The target is a lytic polysaccharide monooxygenase from Trametes.

Target sequence: MKFALVFLALAGSALAQSPSIAIFAPSANTTVAAGSNLVVDIEKLPGLSGPSDVSVVIGLRTCGADCQAIAATGSVGAPLYKGDYSPQVVPGSGSTAAFQNYTVQVPATMPKGPALLAVGHFFLAGAALTPGSETVYTTVIVQ

Starting binder, a 78-residue minibinder: DSEELEQYMNELLKIYYKDYRGDAKEFYEAVKKLIEQYKEVAKRMKGNEQYEQILQRIKDLEKFLKKLEDIIKKEESQ

Folding the sequences together gives this model.
Amino acid sequence: MKFALVFLALAGSALAQSPSIAIFAPSANTTVAAGSNLVVDIEKLPGLSGPSDVSVVIGLRTCGADCQAIAATGSVGAPLYKGDYSPQVVPGSGSTAAFQNYTVQVPATMPKGPALLAVGHFFLAGAALTPGSETVYTTVIVQ
Amino acid sequence: DSEELEQYMNELLKIYYKDYRGDAKEFYEAVKKLIEQYKEVAKRMKGNEQYEQILQRIKDLEKFLKKLEDIIKKEESQ
Repeated sequence: MKFALVFLALAGSALAQSPSIAIFAPSANTTVAAGSNLVVDIEKLPGLSGPSDVSVVIGLRTCGADCQAIAATGSVGAPLYKGDYSPQVVPGSGSTAAFQNYTVQVPATMPKGPALLAVGHFFLAGAALTPGSETVYTTVIVQ
Repeated sequence: DSEELEQYMNELLKIYYKDYRGDAKEFYEAVKKLIEQYKEVAKRMKGNEQYEQILQRIKDLEKFLKKLEDIIKKEESQ
């Protein structure tokens, strides 16, 4: 299919592909203690359409040897947090980023080693307010 | 990879027709501003797990902007 025809032929179906959020904290491979509190900073990425955020679920899963294989499952695991996502810009911070911070507790029973921190995001896409979801990940090291 | 690019471009096309009602010049300026915003995000994401995704999105948006420029040139020549 040629690009010019793509402009004409593809009206009518909506599939969300790219993430609309990113995990800005913790940084990849941050060390966290089992049983400790962990701040998760979820930032809204720039977009062309109006607000569509509804909620997030934050989970933490042990990876064993291969965090990428666990990430590929798309699983969040049992939630450490579930609730509204209503990102805000902080005036005077020098940033136009819209974000929301959450404090979750790393389970005291969490095995030591690499773990996948996953954020599931529920949103409404486009003017039709079509439900959609996405998951983004980062790795932490549990001690 | 090329399927992910095509799907992202399809999403941009839906916005173009729905929210900008096919106004290519207005949409061009909106996409250009979006690219600038993503470049600012990328400065803060160096070393982050999603950094390469953000860089790829900038590249995809720049490719889309070039296609939109071609459409504008066609419309101006008619």

Every structure here is predicted, and the binding outcomes are computed from those models rather than measured.

## Round 1: N10K+I15E

Both substitutions are in binder helix 1, where Asn10 has no stable partner and Ile15 rests on target Leu48. N10K+I15E likely makes the binder tighter than the starting design, by prediction, and both are carried forward. Neither new side chain holds a contact, but the binder repositions, bringing its Gln53 onto target Pro19 and its Phe64 onto target Leu10. The benefit may be indirect, and neither substitution can be credited alone.

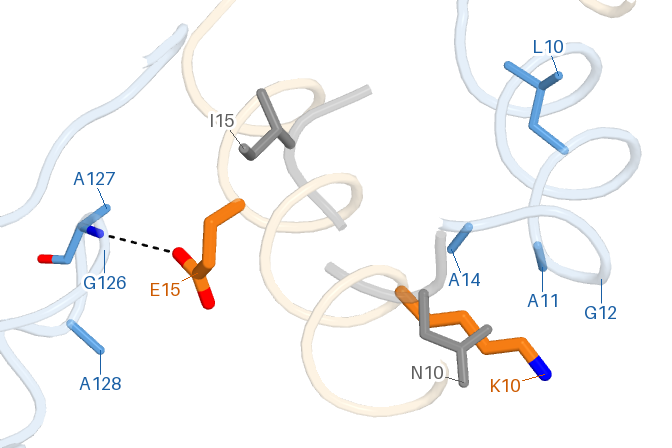
N10K+I15E near target Leu10, Ala11 and Ala14, with old side chains gray, new ones orange and target residues blue. Each close-up shows one of several predicted models, with close polar atoms joined by dashes; a bond that most other predictions lack is treated as absent in the text.

## Round 2: R44H

Binder Arg44, in helix 2, lies against target Phe24 and forms a salt bridge with target Glu43. The R44H variant is predicted to engage the target far less strongly than the best design so far. The binder can no longer be placed reliably. Histidine is shorter and mostly uncharged, so it probably cannot replace either arginine's reach or its charge pairing. Arg44 stays.

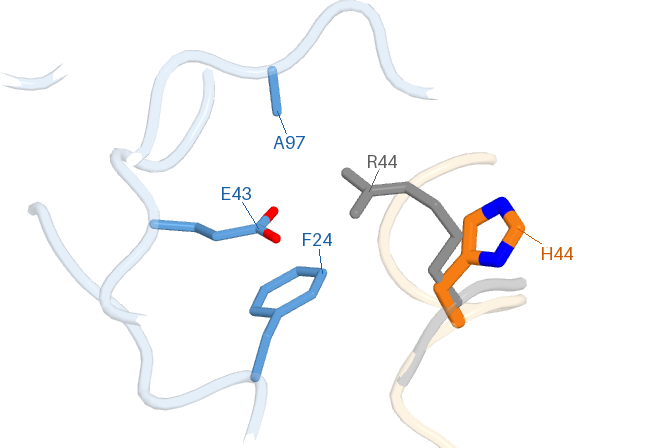
R44H with target Phe24, Glu43 and Ala97.

## Round 3: Y16H

Tyr16 in binder helix 1 touches target Leu48. It seems from the models that the Y16H variant binds about as strongly as the best design so far. His16 gives up that contact, while a shift brings binder Leu61 against target Ala14. Either the two changes offset each other or the tyrosine contributes little. The substitution is not kept.

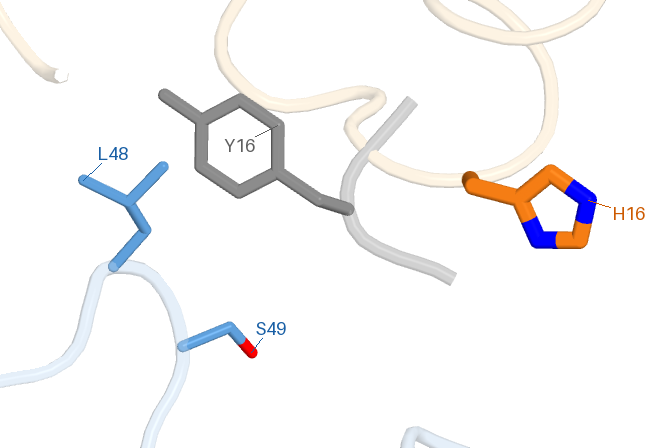
Y16H with target Leu48 and Ser49.

## Round 4: E15G+G22F+F27Y+Q53D

Binder Glu15 (helix 1) and Gly22 (a loop) have no regular partners, while Phe27 (helix 2) touches target Phe3 and Gln53 (helix 3) touches target Pro19. The combination is predicted to make the binder looser than the best design so far, and is dropped.

Phe22 reaches target Ala4 and Leu8, and Tyr27 meets target Ala11 and Leu48. However, Asp53 only grazes target Pro19, and binder Phe64 leaves target Leu10. Those losses may outweigh the gains, and glycine could also destabilize helix 1.

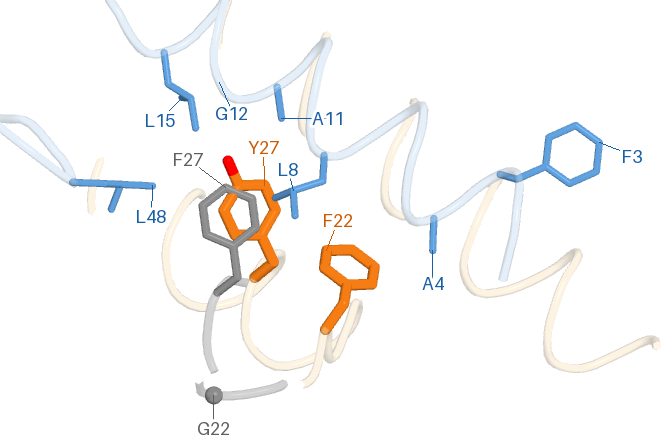
F27Y and G22F with target Phe3, Ala4, Leu8, Ala11 and Leu48.

## Round 5: F27L

Here binder Phe27, which contacts target Phe3, changes alone. The F27L variant is expected to engage the target about as strongly as the best design so far. Leu27 merely brushes target Leu48, and binder Phe64 again leaves target Leu10. The ring appears dispensable, and losing the Phe64 contact is unlikely to explain round 4 by itself. Phe27 stays.

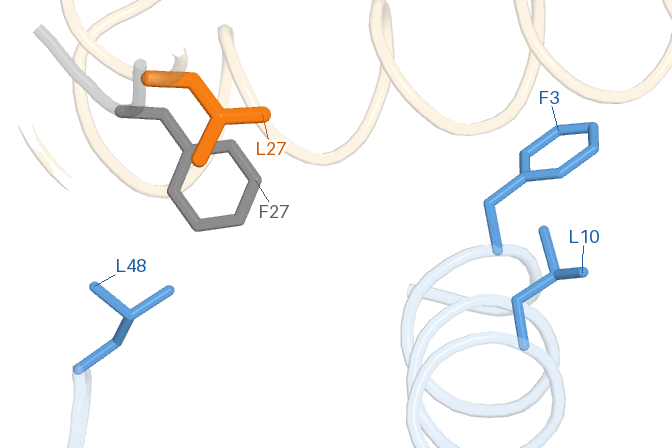
F27L with target Phe3, Leu10 and Leu48.

## Round 6: K10Q+Q37E+K43E+Q50M

Binder Lys10 and Lys43 make no lasting contact, and Gln37 (helix 2) sits on target Pro46. Gln50 (helix 3) hydrogen-bonds to the target backbone at Ile21 and Ile23 and touches target Ala22 and Val136. It seems that this variant binds less strongly in the predictions than the best design so far, so it is discarded.

Gln10 grazes target Val6, Glu37 stays on Pro46, and binder Glu43 has no partner. Met50 trades the hydrogen bonds for packing against target Pro19 and Ala22. Binder Arg57 also loses its bond to the Pro19 backbone as the pose moves. Lost bonds or added negative charge could be responsible.

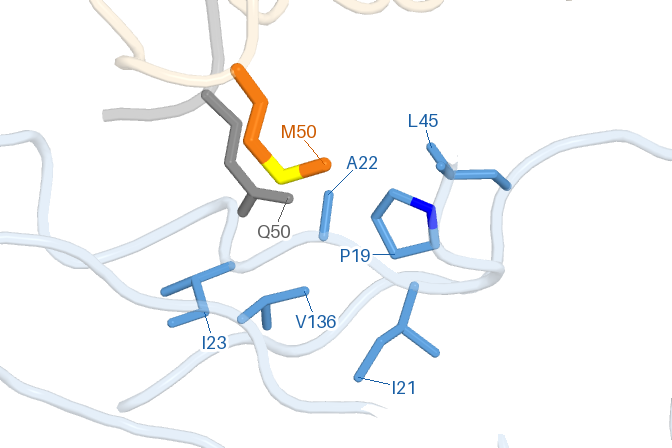
Q50M with target Pro19, Ile21, Ala22, Ile23 and Val136.

## Round 7: K14N

Lys14 in binder helix 1 has no consistent target contact. K14N likely leaves the binder neither tighter nor looser than the best design so far, as modelled, and is not adopted. Asn14 has no partner either, which may explain the tolerance. In the shifted pose, binder Met9 meets target Gly12 and binder Asn48 bonds to the backbone of target Ile23, without evident benefit.

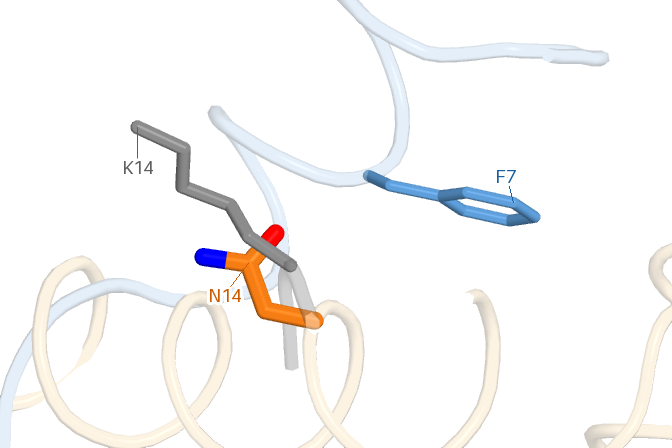
K14N with target Phe7.

## Round 8: Q50D

This changes only binder Gln50, the residue bonded to the backbone of target Ile21 and Ile23. The Q50D variant is computed to engage the target less strongly than the best design so far, and is dropped. Asp50 loses both bonds and the contact with target Val136, and scarcely reaches target Ala22. A short, charged side chain probably supplies neither the bonding nor the packing available to a longer, neutral one.

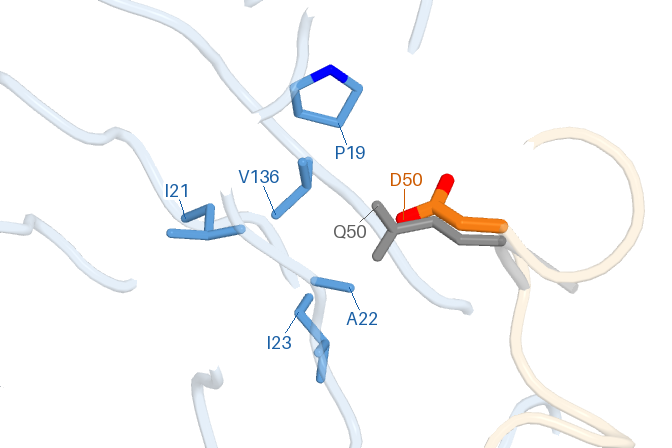
Q50D with target Ile21, Ala22, Ile23 and Val136.

## Round 9: M45L

Binder Met45, in helix 2, lies against target Ala22 and Phe24. It seems from the predictions that the M45L variant binds more strongly than the best design so far, and it is carried forward.

The leucine keeps only the Phe24 contact, but the neighbouring binder loop gains hydrogen bonds: Asn48 to the backbone of target Ala28, and Glu49 to target Thr138 and the backbone of Thr139. The more compact side chain may let that loop settle closer.

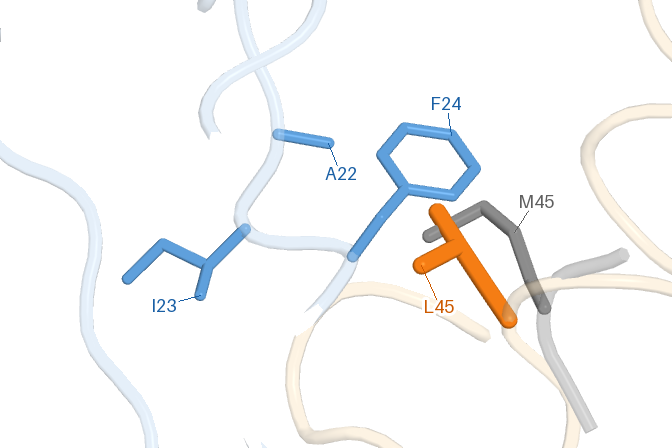
M45L with target Ala22, Ile23 and Phe24.

## Round 10: Q37H

Binder Gln37 rests on target Pro46. Q37H likely makes the binder looser than the best design so far, according to the models, and is not kept. His37 still touches Pro46, but the pose changes and binder Asn48 loses its bond to target Ala28. The rigid ring may fit this target loop less comfortably.

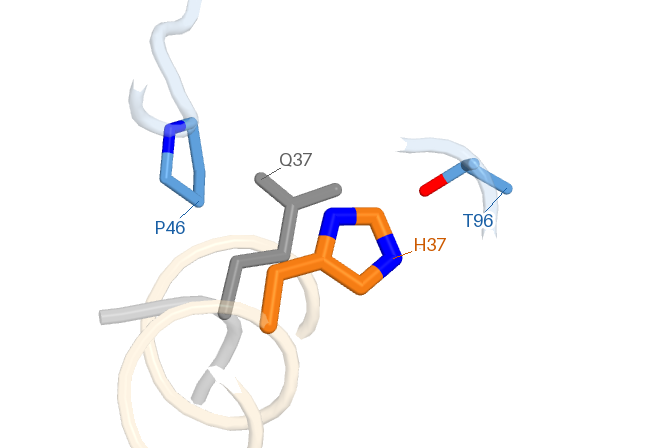
Q37H with target Pro46 and Thr96.

## Round 11: Y8F+Q50M+K67M+I71V

Binder Tyr8 (helix 1) and Lys67 (helix 3) lack stable contacts, Ile71 (helix 3) touches target Val6, and Gln50 still bonds to target Ile21 and Ile23. This variant is predicted to engage the target more strongly than the best design so far, and all four substitutions are carried forward.

Met50 packs against target Pro19, Ala22 and Val136, and Met67 reaches target Leu10, while Phe8 and Val71 have no regular partners. Added nonpolar packing plausibly helps. Q50M also appears in the losing set of round 6, so glutamine's bonds are replaceable in this setting, but methionine's own contribution is unresolved.

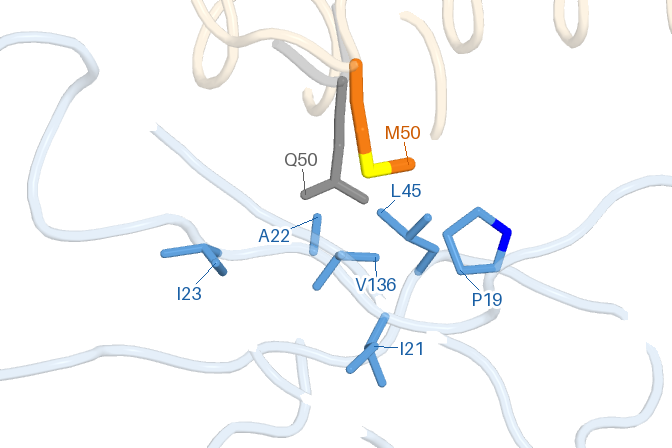
Q50M with target Pro19, Ala22, Ile23 and Val136.

## Round 12: F27Q+L34Y

In binder helix 2, Phe27 now touches target Leu48, and Leu34 covers target Pro46, Gly47 and Leu48. It seems that the F27Q+L34Y variant, as modelled, binds far less strongly than the best design so far, and it is rejected.

Gln27 loses its contact. Tyr34 keeps leucine's partners, adds target Leu15 and bonds to the Gly47 backbone, but the binder shifts and its Leu13 leaves target Phe7. Since position 27 tolerates leucine in round 5, the bulky tyrosine is a suspect, though a polar residue at 27 could also be costly.

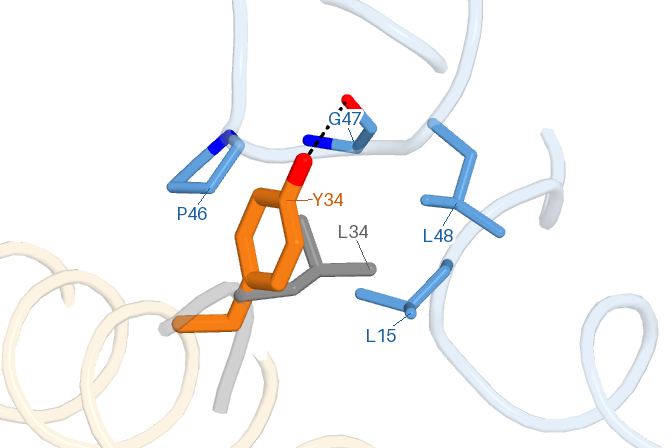
L34Y with target Leu15, Pro46, Gly47 and Leu48.

## Round 13: E15T+Y16M+A24M+L34N

Binder Glu15, Tyr16 and Ala24 currently hold no contacts, whereas Leu34 spans target Pro46 to Leu48. These substitutions are expected to make the binder looser than the best design so far, and none is kept.

Thr15 stays free, Met16 meets target Phe3, Val6 and Phe7, and Met24 also meets Phe3. Asn34 retains only Leu48, and binder Arg57 loses its bond to target Pro19. As in round 12, replacing Leu34 may cost more than the new contacts return, although neither round isolates it.

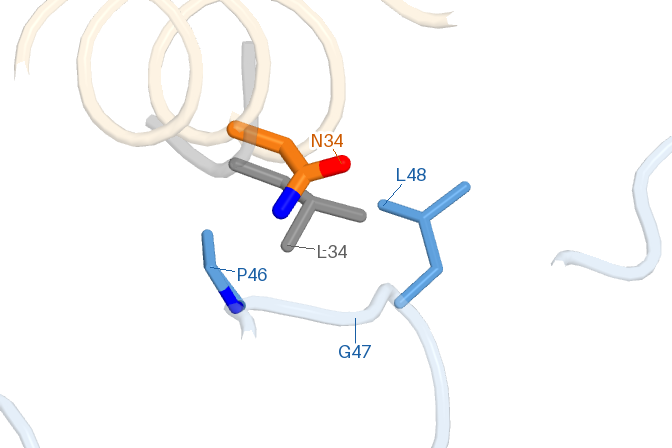
L34N with target Pro46, Gly47 and Leu48.

## Round 14: V41L

Val41 in binder helix 2 sits against target Pro46. The V41L variant is predicted to engage the target far less strongly than the best design so far. No dependable bound arrangement emerges, so there are no new contacts to inspect. The likeliest inference is a space too snug for leucine's extra length. Val41 stays.

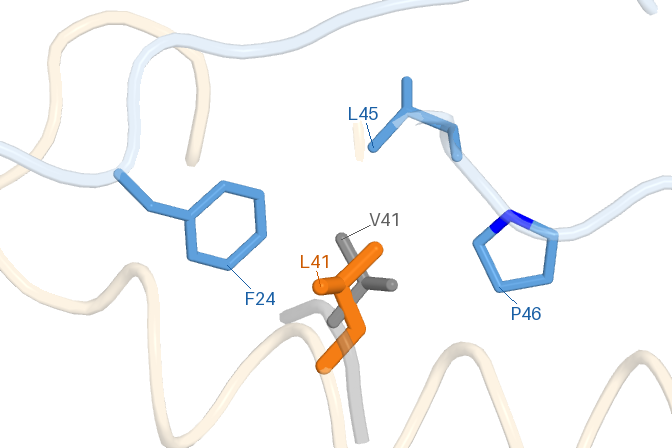
V41L with target Phe24, Leu45 and Pro46.

## Round 15: A24F

Binder Ala24, early in helix 2, has no persistent partner. It seems from the computation that the A24F variant binds about as strongly as the best design so far. The new ring finds no steady partner either, though binder Phe27 picks up target Leu15. This position probably lies outside the main interface, and alanine is retained.

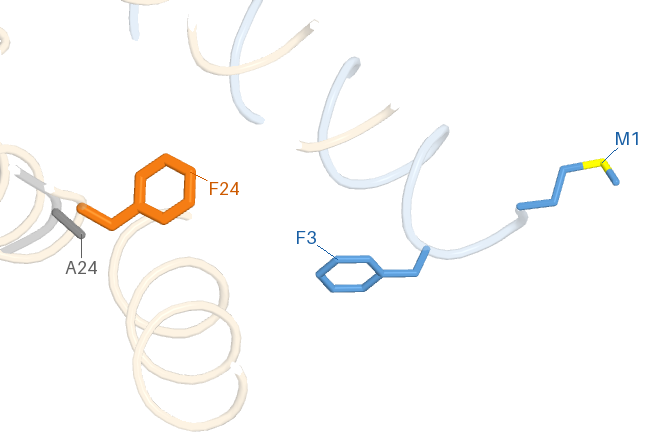
A24F with target Met1 and Phe3.

## Round 16: L45Y

Binder Leu45 leans on target Phe24. L45Y likely gives a looser binder than the best design so far, by prediction, and is dropped. Tyr45 touches target Ala22, Phe24 and Glu43 and hydrogen-bonds to the last. However, the pose shifts, and binder Glu49 loses its packing on target Tyr137 and its bonds to target Thr139. Together with round 9, this suggests that a longer side chain here displaces the adjacent binder loop.

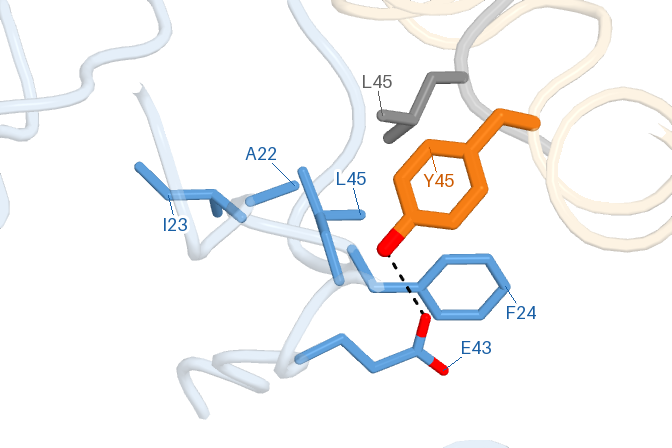
L45Y with target Ala22, Phe24 and Glu43.

## Round 17: Q37M

Binder Gln37, on target Pro46, now becomes methionine. The Q37M variant is computed to engage the target less strongly than the best design so far. Met37 keeps the Pro46 contact and no others change, so the contacts do not explain the loss. Gln37 stays.

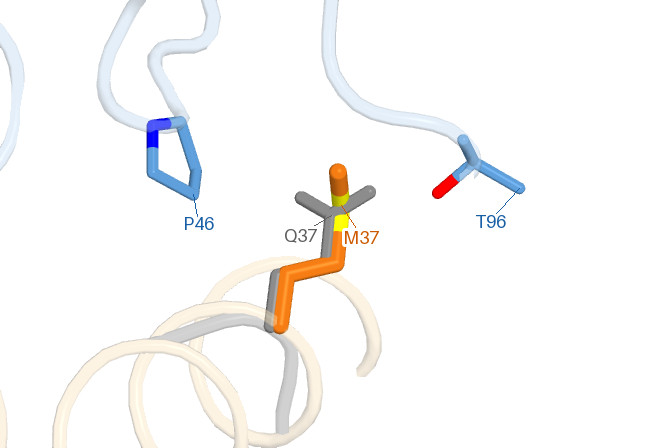
Q37M with target Pro46 and Thr96.

## Round 18: M67L

Met67 in binder helix 3 touches target Leu10. It seems that the M67L variant binds about as strongly in the models as the best design so far, and it is not adopted. Leu67 loses that contact, and binder Phe64 moves off target Phe7. Both contacts may be minor, which cautions against crediting Met67 for round 11.

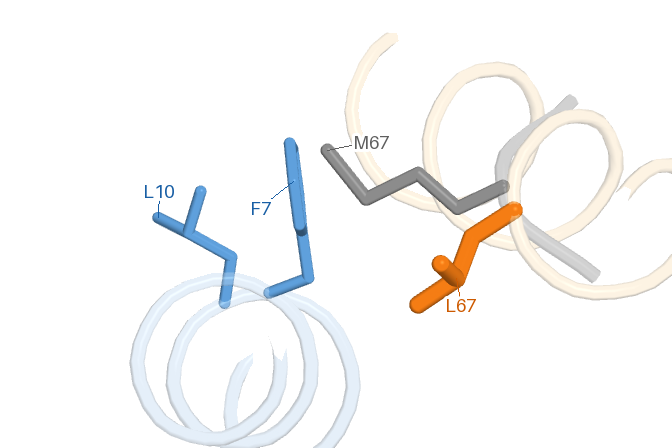
M67L with target Phe7 and Leu10.

## What the predictions favor

The overall best design comes from round 11. It carries Y8F+N10K+I15E+M45L+Q50M+K67M+I71V and has a confidently modelled interface, with far stronger predicted binding than the start.

Final binder: DSEELEQFMKELLKEYYKDYRGDAKEFYEAVKKLIEQYKEVAKRLKGNEMYEQILQRIKDLEKFLKMLEDVIKKEESQ

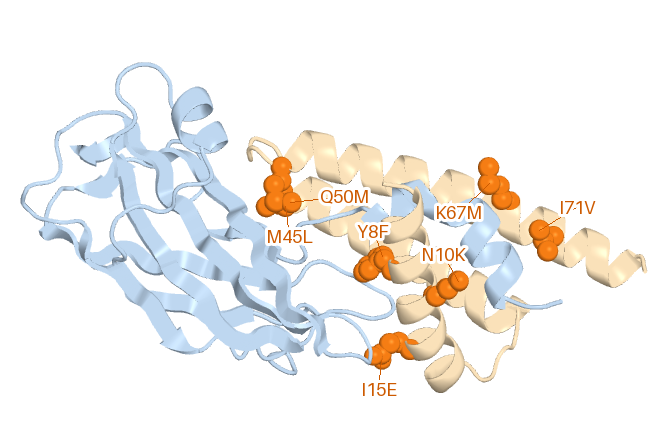
The final complex, with the target pale blue, the binder pale orange and side chains that differ from the start as orange spheres.

The predictions favor a close fit between binder helix 2 and the target loop from Pro46 to Leu48. On the binder, that means a medium aliphatic residue such as Leu34, a small Val41, and Gln37 in preference to histidine or methionine. Binder Tyr38 also hydrogen-bonds to the Pro46 backbone, though it is never varied. Against target Phe24, the models prefer a compact leucine at binder position 45 and a long, positive Arg44 that also pairs with target Glu43.

In the following binder loop, Asn48 bonds to the backbone of target Ile23, and Glu49 to target Thr138 and Thr139. Binder position 50 appears to suit a long, neutral side chain, glutamine or methionine, while binder Arg57 holds the target backbone at Ser18 and Pro19. Nonpolar residues on binder helices 1 and 3 cover the target's N-terminal helix, where individual contacts seem more expendable.

The predictions argue against extra bulk at binder positions 41 and 45, histidine at 44, aspartate at 50 and, less certainly, tyrosine or asparagine at 34. Added contacts are a poor guide on their own, since several variants gain them while disturbing the existing fit and are predicted to bind more weakly.